Fitting an antibody Fv to a Bacteroidales acylphosphatase

The site considered here, on an acylphosphatase from Bacteroidales, poses a problem of mixed chemistry. Across a helix, a loop and the adjoining strands, hydrophobic side chains lie among charges and exposed backbone groups, so a binder must cover nonpolar surface while compensating the polar atoms that it cuts off from water. All structures and outcomes described here are computational predictions, untested by experiment.

The target sequence is: MKSVAITVKGRVQGVGYRFFILRHAKELGVKGFVKNLTNGDVYIEATGTPEQIDTLVKHCWSGPISSIVKEVIVEDSPNAHSSLFAIIS

The starting Fv is: VH: QVQLVQSGAEVKKPGASVKVSCKASGYTFTRGYINWVRQAPGQGLEWMGDIDPYNGKTQYDKKFQGRVTMTRDTSISTAYMELSRLRSDDTAVYYCARSWRRPYSPQIFDVWGQGTTVTVSS VL: DIQMTQSPSFLSASVGDRVTITCRASQGIIRLLAWYQQKPEKAPKRLIYAAINLASGVPSRFSGSGSGTEFTLTISSLQPEDFATYYCQQNYGSPVTFGQGTKLEIK

Computed backbone of the complex, before any changes:
């Protein structure tokens, strides 16, 4: 199992991005959360297998059709998650 | 400014080995993967593999597995690619290229070296 | 391996023309595609990443589109400095692979 923190930059708020990530994270079985940041970024913490995290990050780069993803920053995280993936505030 | 500067052109005979260097400057060397891409005369681009300069771990395309060795020396911010048992069809320009070191992230090549011409002829 | 097929392989055009180059992937790669420009005896230069994002310092006449298996690079009004070879590259799967290239020549 692997835990990561992901910061997504671009036109990623108000475009369905968090729901897009939620759907894919649930399909993969990844645990953690996604939230909007006040600076306009989307922030994700995720726990899963290396393969699950790889696939999730690929979806982060794609985003939903109305989004423009400029950058995805992935870092190792000490925070392990066991709860079902959720949108938080 | 961010740069990758490669060693000079090499002429080799079949069966020999070549070692190309790629010196990085203008950024923290261990924060970006160094990828090696070659281009035969009049041909397209072919990815050979990469190295994570933080831990030295490598990934090679299966076409080159067993003939290629990628290494680095973090003290001088330099990556190396060595290709052994050279054949005439290894004649190419060899590029190094940076992608940011991000776990489970797709490779995006944002900075390229100037290229090193390796000619293999009898 | 994921094969990338570009068309056309050759393109002859005049300054001021609108030029479109296509790239097809052998399987879905969502938006994980980059475009590179290469001039003779020079290293490739990144133009577009993630199918649609213009890299820093690239003129706005360049644009990218597509998702899944079909992608395009468009130059809206061709300039003399745009005569080069263009490559697409997928970074969805391993190994990363490039299209065979499209050489854009002056008419």
């Amino acid at each position: 199992m692997k835990s990561v923190a992901i910061t997504v930059k671009g036109r990623v708020q108000g475009v369905g991005y968090r729901f897009f990530i939620l759907r894919h994270a649930k399909e993969l079985g990844v645990k953690g959360f996604v939230k909007n940041l006040t600076n306009g970024d989307v922030y994700i913490e995720a726990t899963g297998t290396p393969e699950q995290i790889d696939t999730l990050v690929k979806h982060c780069w794609s985003g939903p059709i109305s989004s423009i993803v400029k950058e995805v920053i992935v870092e190792d995280s000490p925070n392990a998650h066991s709860s079902l993936f959720a949108i938080i505030s | 400014q961010v740069q990758l500067v490669q060693s000079g052109a090499e002429v080799k005979k079949p069966g020999a080995s070549v070692k190309v260097s790629c010196k990085a400057s203008g950024y923290t060397f261990t924060r970006g993967y160094i990828n090696w891409v070659r281009q035969a005369p009049g041909q397209g681009l072919e990815w050979m593999g990469d190295i994570d300069p933080y831990n030295g771990k490598t990934q090679y395309d299966k076409k080159f597995q067993g003939r290629v060795t990628m290494t680095r020396d973090t003290s001088i911010s330099t990556a190396y690619m060595e290709l052994s048992r050279l054949r005439s069809d290894d004649t190419a320009v060899y590029y190094c290229a940076r992608s940011w070191r991000r776990p489970y992230s797709p490779q995006i090549f944002d900075v390229w070296g100037q290229g090193t011409t390796v000619t293999v002829s009898s | 391996d994921i094969q990338m097929t570009q068309s056309p392989s050759f393109l002859s055009a005049s300054v001021g023309d609108r030029v479109t180059i296509t790239c097809r992937a052998s399987q879905g790669i969502i938006r994980l595609l980059a475009w590179y420009q290469q001039k003779p005896e020079k290293a490739p230069k990144r133009l577009i990443y993630a199918a649609i994002n213009l890299a820093s310092g690239v003129p706005s006449r360049f644009s990218g589109s597509g998702s899944g298996t079909e992608f395009t690079l468009t130059i809206s009004s061709l300039q003399p400095e745009d005569f080069a070879t263009y490559y697409c590259q997928q970074n969805y799967g391993s190994p990363v692979t490039f299209g065979q290239g499209t050489k854009l020549e002056i008419k």

Numbering is sequential along each chain and follows no antibody scheme. Binder residues carry the prefix VH or VL, and residues without it belong to the target. Each step is made on the best design so far and judged against it.

The first step is VL Asn53→Ile in CDR-L2, where the asparagine hydrogen bonds to the backbone of the target's Val69. The mutation is predicted to be damaging and is dropped. The variant cannot be placed reliably on the target, but a likely cause is that the isoleucine side chain has no polar group to make this bond.

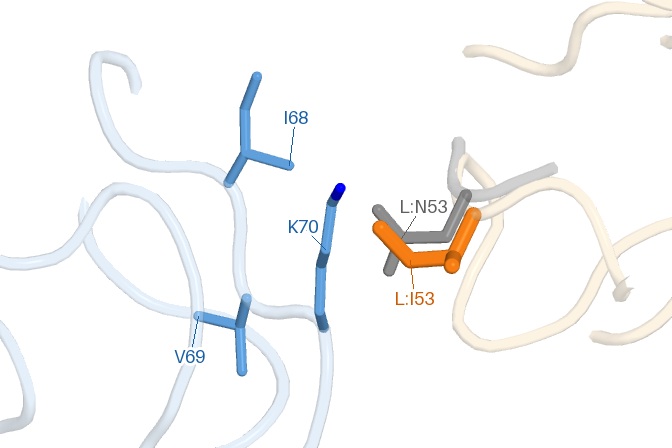
VL Asn53→Ile beside Ile68, Val69 and Lys70, with the old side chain in gray, the new one in orange and target residues in blue. Here and below, any dashes link polar atoms that lie close in one sampled model; only those that persist from model to model count as bonds in the text.

VL Arg31→Trp alters a CDR-L1 residue that rests against Ser62 and hydrogen bonds to the backbone of Ser62, Ile65 and Ser67. The predicted effect is severely damaging, and no dependable binding geometry emerges. Arginine can donate several hydrogen bonds from the end of a flexible chain, an arrangement that a rigid indole with one donor probably cannot reproduce.

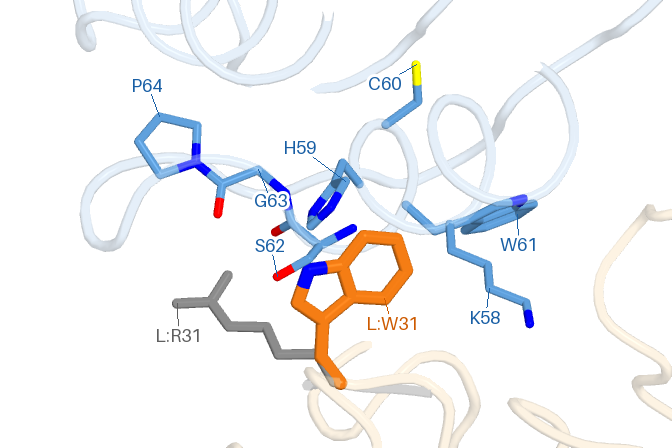
VL Arg31→Trp, overlaid on the earlier pose, with target residues Lys58 to Pro64.

The next step pairs VL Arg31→Ser with VL Asn53→Asp, changing the partners of the Ser62, Ile65, Ser67 and Val69 backbone. Together they are predicted to be highly damaging. The new contacts are uncertain, and neither mutation can be blamed alone. Serine may be too short to span the loop, while aspartate would make a poor partner for a backbone carbonyl.

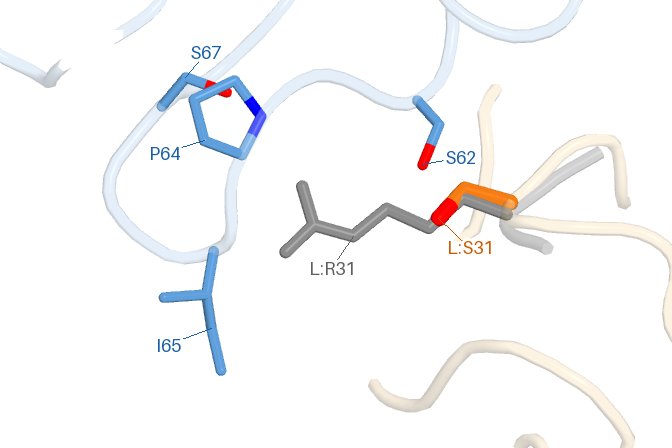
VL Arg31→Ser, overlaid on the earlier pose, near the target's Ser62, Pro64, Ile65 and Ser67.

VL Ile30→Ser and VL Arg31→Leu are then combined, replacing the same arginine and a neighbour that lies against Lys58 and Ser62. This pair is also predicted to be strongly damaging, so the starting design stands. With no trustworthy model of the complex, one can only infer that reduced nonpolar contact, lost hydrogen bonds or both are responsible.

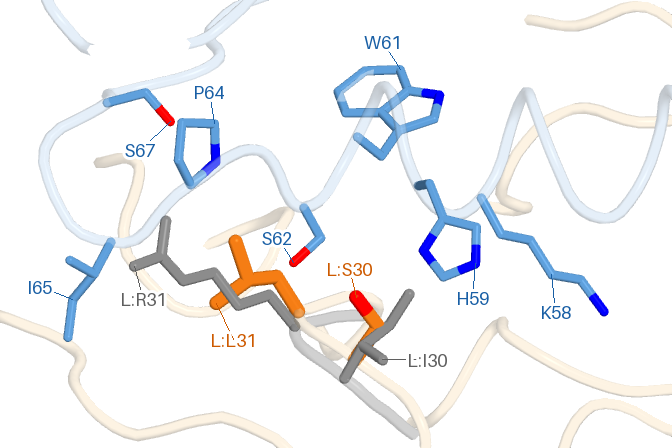
VL Ile30→Ser and VL Arg31→Leu, overlaid on the earlier pose, near the target's Lys58, Ser62, Ile65 and Ser67.

VL Ile30→Leu exchanges the residue touching Lys58 and Ser62 for its isomer. It is predicted to be highly advantageous and is carried forward. Leucine keeps Lys58 and meets His59 in place of Ser62, while VH Tyr104 loses a contact with Pro50. Moving the branch point one carbon outward probably fits the helix surface better without altering polarity.

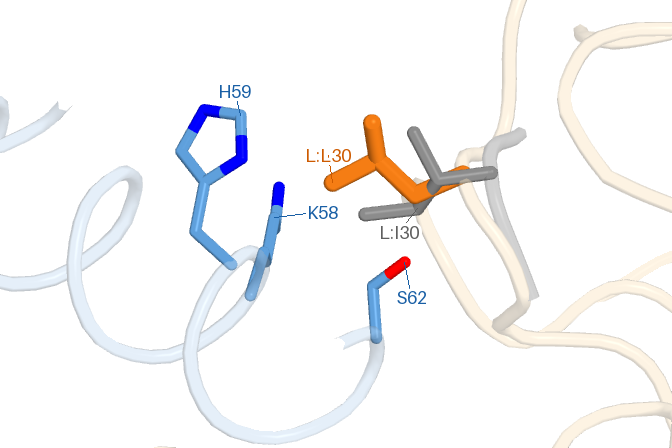
VL Ile30→Leu with the target's Lys58, His59 and Ser62.

In CDR-H3, VH Tyr104→Glu replaces a ring that now lies across Lys2, Ile53, Asp54, Val57 and Val74. The mutation is predicted to be very damaging and is rejected. The variant's placement is unresolved, but glutamate would bring a negative charge to a largely hydrophobic patch beside Asp54, and would cover less of it.

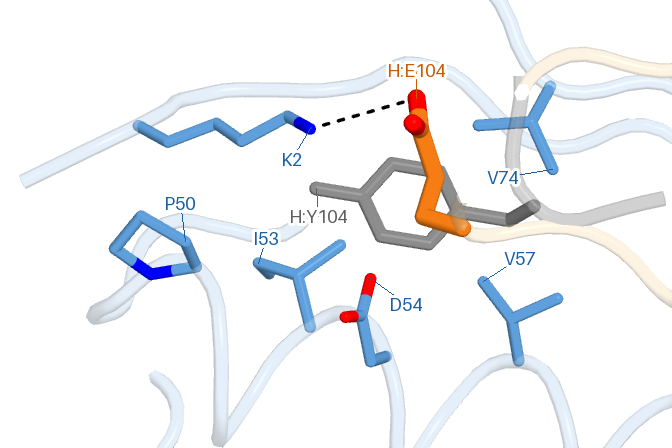
VH Tyr104→Glu among the target's Lys2, Pro50, Ile53, Asp54, Val57 and Val74.

Two further CDR-H3 mutations come together, VH Pro103→Leu and VH Ile108→Gln. The proline only grazes Val74, and the isoleucine has no consistent target contact. Predicted to be advantageous, the pair joins the best design so far. Leucine lies along the strand at Val74, Glu75 and Asp76, whereas glutamine just brushes Trp61. The broader strand contact is a plausible source of the gain, although the two effects are not separated.

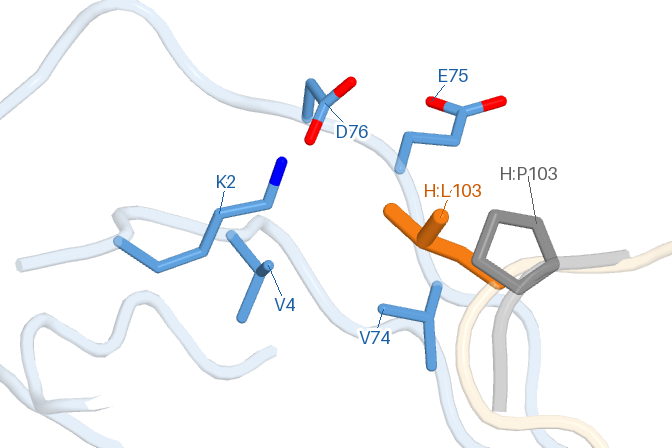
VH Pro103→Leu with the target's Lys2, Val4, Val74, Glu75 and Asp76.

VH Trp100→Lys changes another CDR-H3 residue that has no lasting hold on the target. The prediction is advantageous, and the lysine is kept. It forms a salt bridge with Glu71, which already pairs with VH Arg102, suggesting that this acidic strand residue can accommodate a second positive partner.

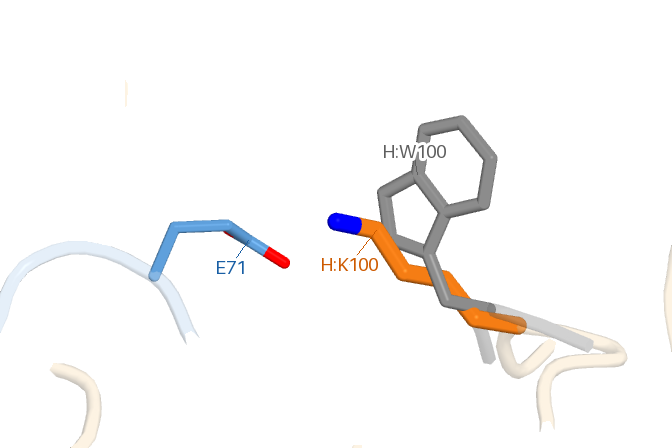
VH Trp100→Lys and the target's Glu71.

In CDR-L3, VL Tyr92→Gln replaces a residue that leans on Lys58 and also engages it through a backbone hydrogen bond. The change is predicted to be severely damaging and is discarded, with no reliable geometry to inspect. Since glutamine offers the same backbone, the ring probably matters, either by covering the lysine's aliphatic stem or by positioning the loop.

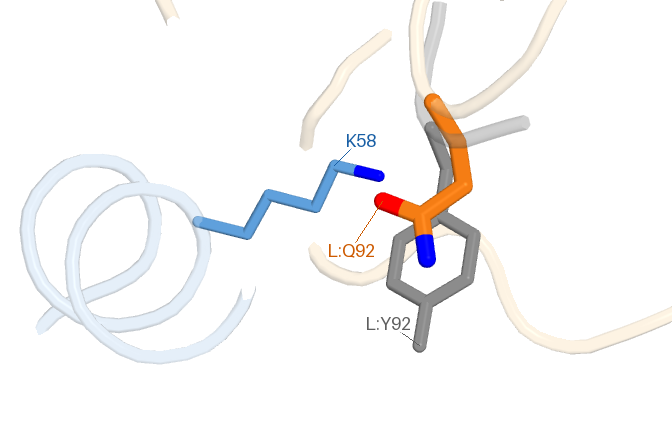
VL Tyr92→Gln and the target's Lys58.

VH Arg102→Ser removes one of the two side chains paired with Glu71. This is predicted to be damaging, so arginine stays. Serine makes only a glancing contact with Val74, while VH Leu103 loses Val74 and Glu75 and VH Tyr104 loses Lys2. The salt bridge may therefore also help to seat the neighbouring part of CDR-H3.

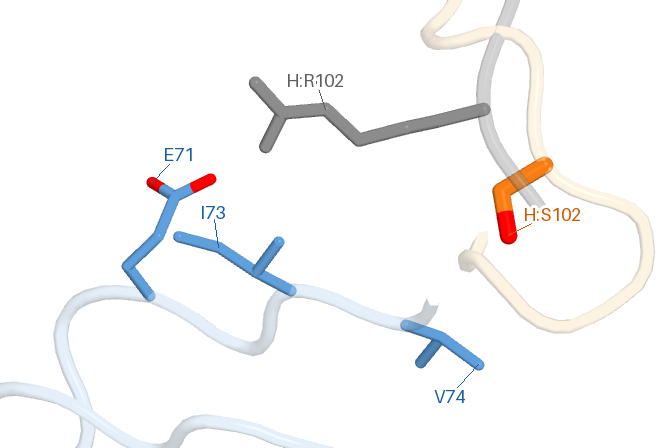
VH Arg102→Ser near the target's Glu71, Ile73 and Val74.

VL Leu32→Gly deletes a CDR-L1 side chain that sits against Lys58 and Trp61. The computed outcome is strongly damaging, and leucine is retained. Glycine makes no persistent contact, VL Arg31 loses its bond to Ile65, and VH Tyr104 parts from Val74. An unfilled space and a more flexible loop could both explain this wider loosening.

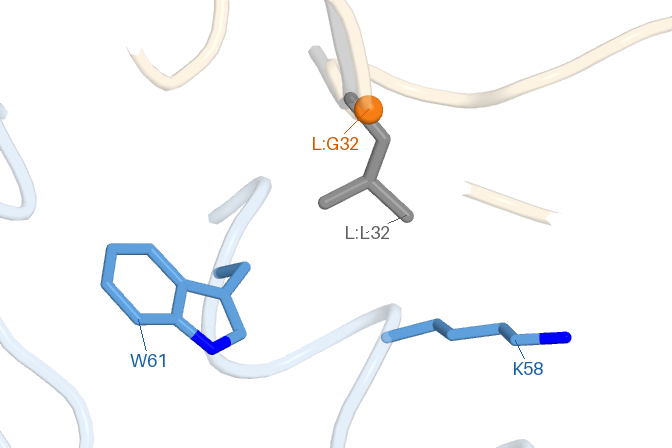
VL Leu32→Gly with the target's Lys58 and Trp61.

A step spanning both chains combines VH Tyr104→His, on the patch around Ile53 and Val57, with VL Arg31→Phe, at the backbone of Ser62, Ile65 and Ser67. It is predicted to be highly damaging and is set aside. The complex is too uncertain to read, and the individual costs are unknown. Phenylalanine has no side-chain hydrogen bond donor, however, and histidine is smaller and more polar than tyrosine.

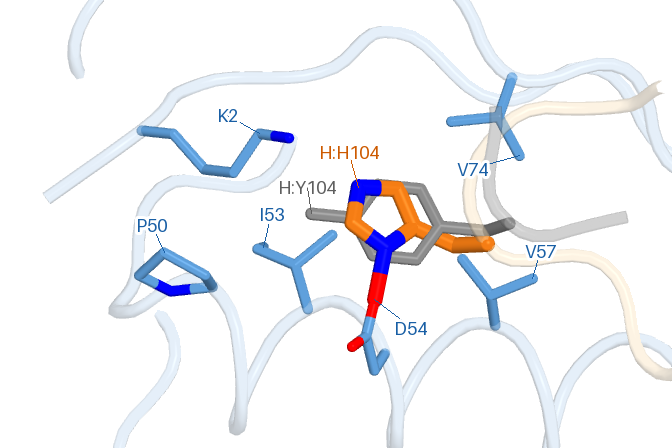
VH Tyr104→His among the target's Lys2, Pro50, Ile53, Asp54, Val57 and Val74.

VH Tyr104→Thr revisits that patch alongside VH Pro106→Leu, whose proline touches Trp61. The combination is predicted to be damaging and is not adopted. Threonine makes a backbone hydrogen bond with Trp61, leucine keeps the contact with that tryptophan, and VH Ser105 gains a hydrogen bond to Asp54. These apparently fail to repay the loss of the tyrosine's packing, the VH Arg102 salt bridge and the contact of VH Leu103 with Glu75, though either mutation could contribute.

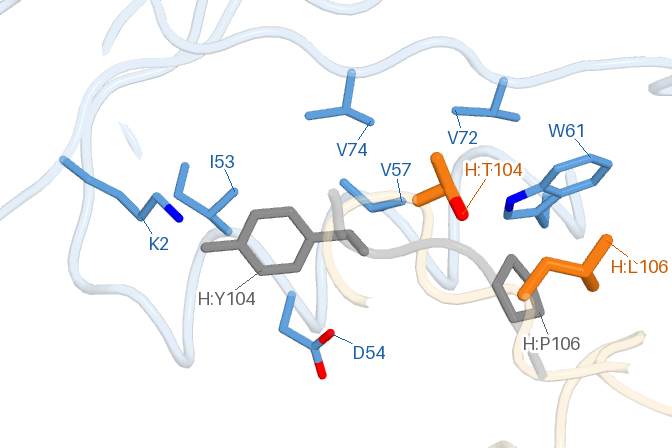
VH Tyr104→Thr and VH Pro106→Leu near the target's Ile53, Asp54, Val57, Trp61 and Val74.

VH Leu103→Trp enlarges the residue lying along Val74, Glu75 and Asp76. With a damaging effect predicted, leucine remains. Tryptophan reaches Lys2 and keeps Asp76 but gives up the other two residues, so its ring seems to follow the strand less closely.

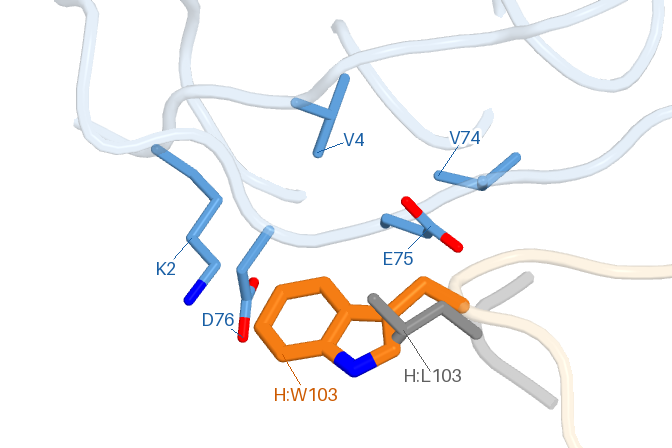
VH Leu103→Trp with the target's Lys2, Val4, Val74, Glu75 and Asp76.

VL Leu30→Ile restores the starting residue where leucine touches Lys58 and His59. The reversal is predicted to be severely damaging and is rejected. Isoleucine returns from His59 to Ser62, VL Arg31 loses its bonds to Ile65 and Ser67, and VH Tyr104 loses Val74. Branching here may influence how the adjacent arginine sits, although the starting design makes those bonds with isoleucine present, so this is at most a partial explanation.

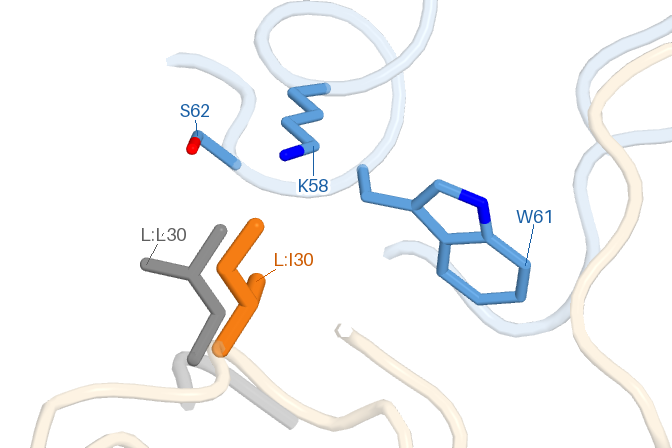
VL Leu30→Ile, with the old binder overlaid on the new pose, near the target's Lys58, Trp61 and Ser62.

VL Asn53→Ile is now repeated on the best design so far, where asparagine still bonds to the Val69 backbone. Again it is predicted to be damaging and is dropped. This time isoleucine can be placed, against Lys70, while VL Ile52 loses contact with Ile68. Nonpolar contact appears to be an inadequate substitute for the hydrogen bond.

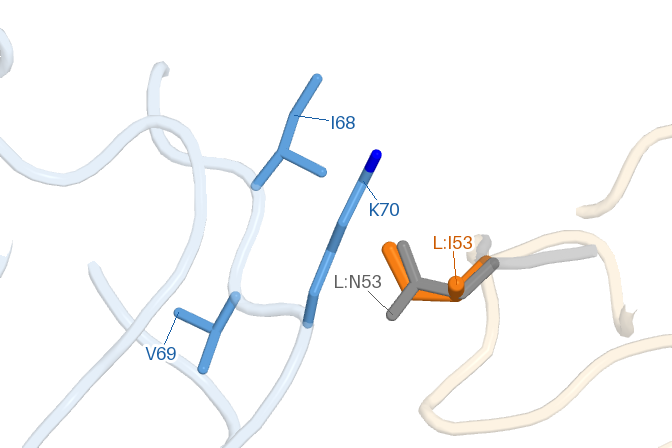
VL Asn53→Ile beside the target's Ile68, Val69 and Lys70.

VL Arg31→Tyr puts a phenol in place of the side chain that bonds to the backbone of Ser62, Ile65 and Ser67 and lies against the first two. The predicted result is very damaging, and arginine is retained. No credible placement is found, but a single hydroxyl presumably cannot replace the several donors of a guanidinium group.

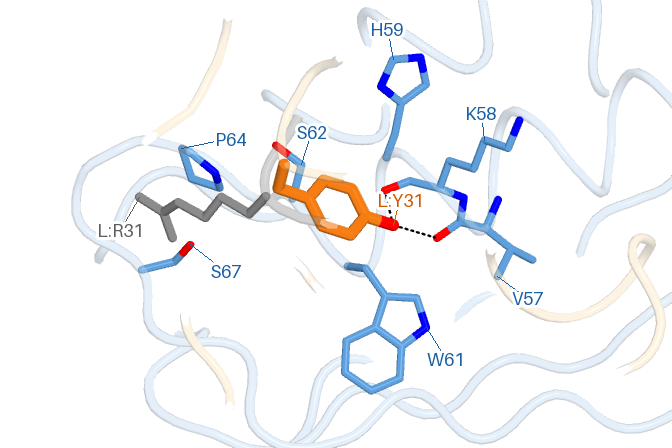
VL Arg31→Tyr near the target's Lys58, Trp61, Ser62, Pro64 and Ser67.

The best design overall carries VL Ile30→Leu, VH Trp100→Lys, VH Pro103→Leu and VH Ile108→Gln. Together these are predicted to be highly advantageous relative to the start, and the interface is modelled with confidence.

Its sequence is: VH: QVQLVQSGAEVKKPGASVKVSCKASGYTFTRGYINWVRQAPGQGLEWMGDIDPYNGKTQYDKKFQGRVTMTRDTSISTAYMELSRLRSDDTAVYYCARSKRRLYSPQQFDVWGQGTTVTVSS VL: DIQMTQSPSFLSASVGDRVTITCRASQGILRLLAWYQQKPEKAPKRLIYAAINLASGVPSRFSGSGSGTEFTLTISSLQPEDFATYYCQQNYGSPVTFGQGTKLEIK

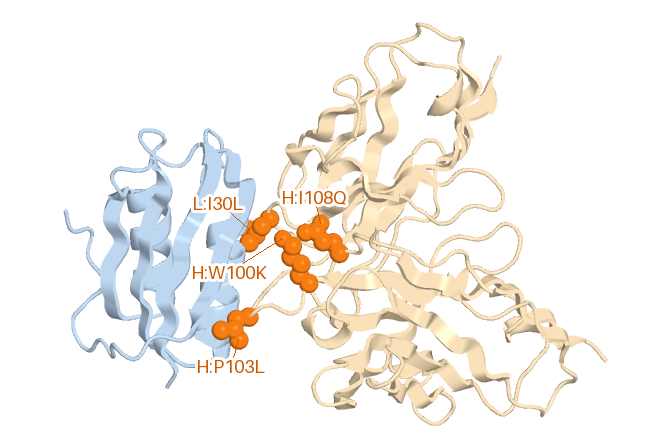
The whole final complex, with the target in pale blue, the binder in pale orange and side chains that differ from the start as orange spheres.

Along the target helix, the predictions favor closely fitted nonpolar and aromatic side chains. VL Leu30, VL Leu32 and VL Tyr92 surround Lys58, with leucine clearly preferred to isoleucine at VL position 30. Trp61 is covered by VL Leu32, VL Tyr49, VL Ala50 and VH Pro106, although the last three are never varied alone. The ring of VH Tyr104 spans helix and strands, and a medium-sized residue such as VH Leu103 follows the strand from Val74 to Asp76.

Around this core, the predictions favor specific polar partners: VL Arg31 for the backbone between Ser62 and Ser67, VL Asn53 for that of Val69, and positive charges at VH positions 100 and 102 for Glu71. They argue against trading these hydrogen bonds for hydrophobic bulk, removing the side chain of VL Leu32 or the ring of VL Tyr92, placing an acid at VH position 104, and enlarging VH Leu103 to tryptophan.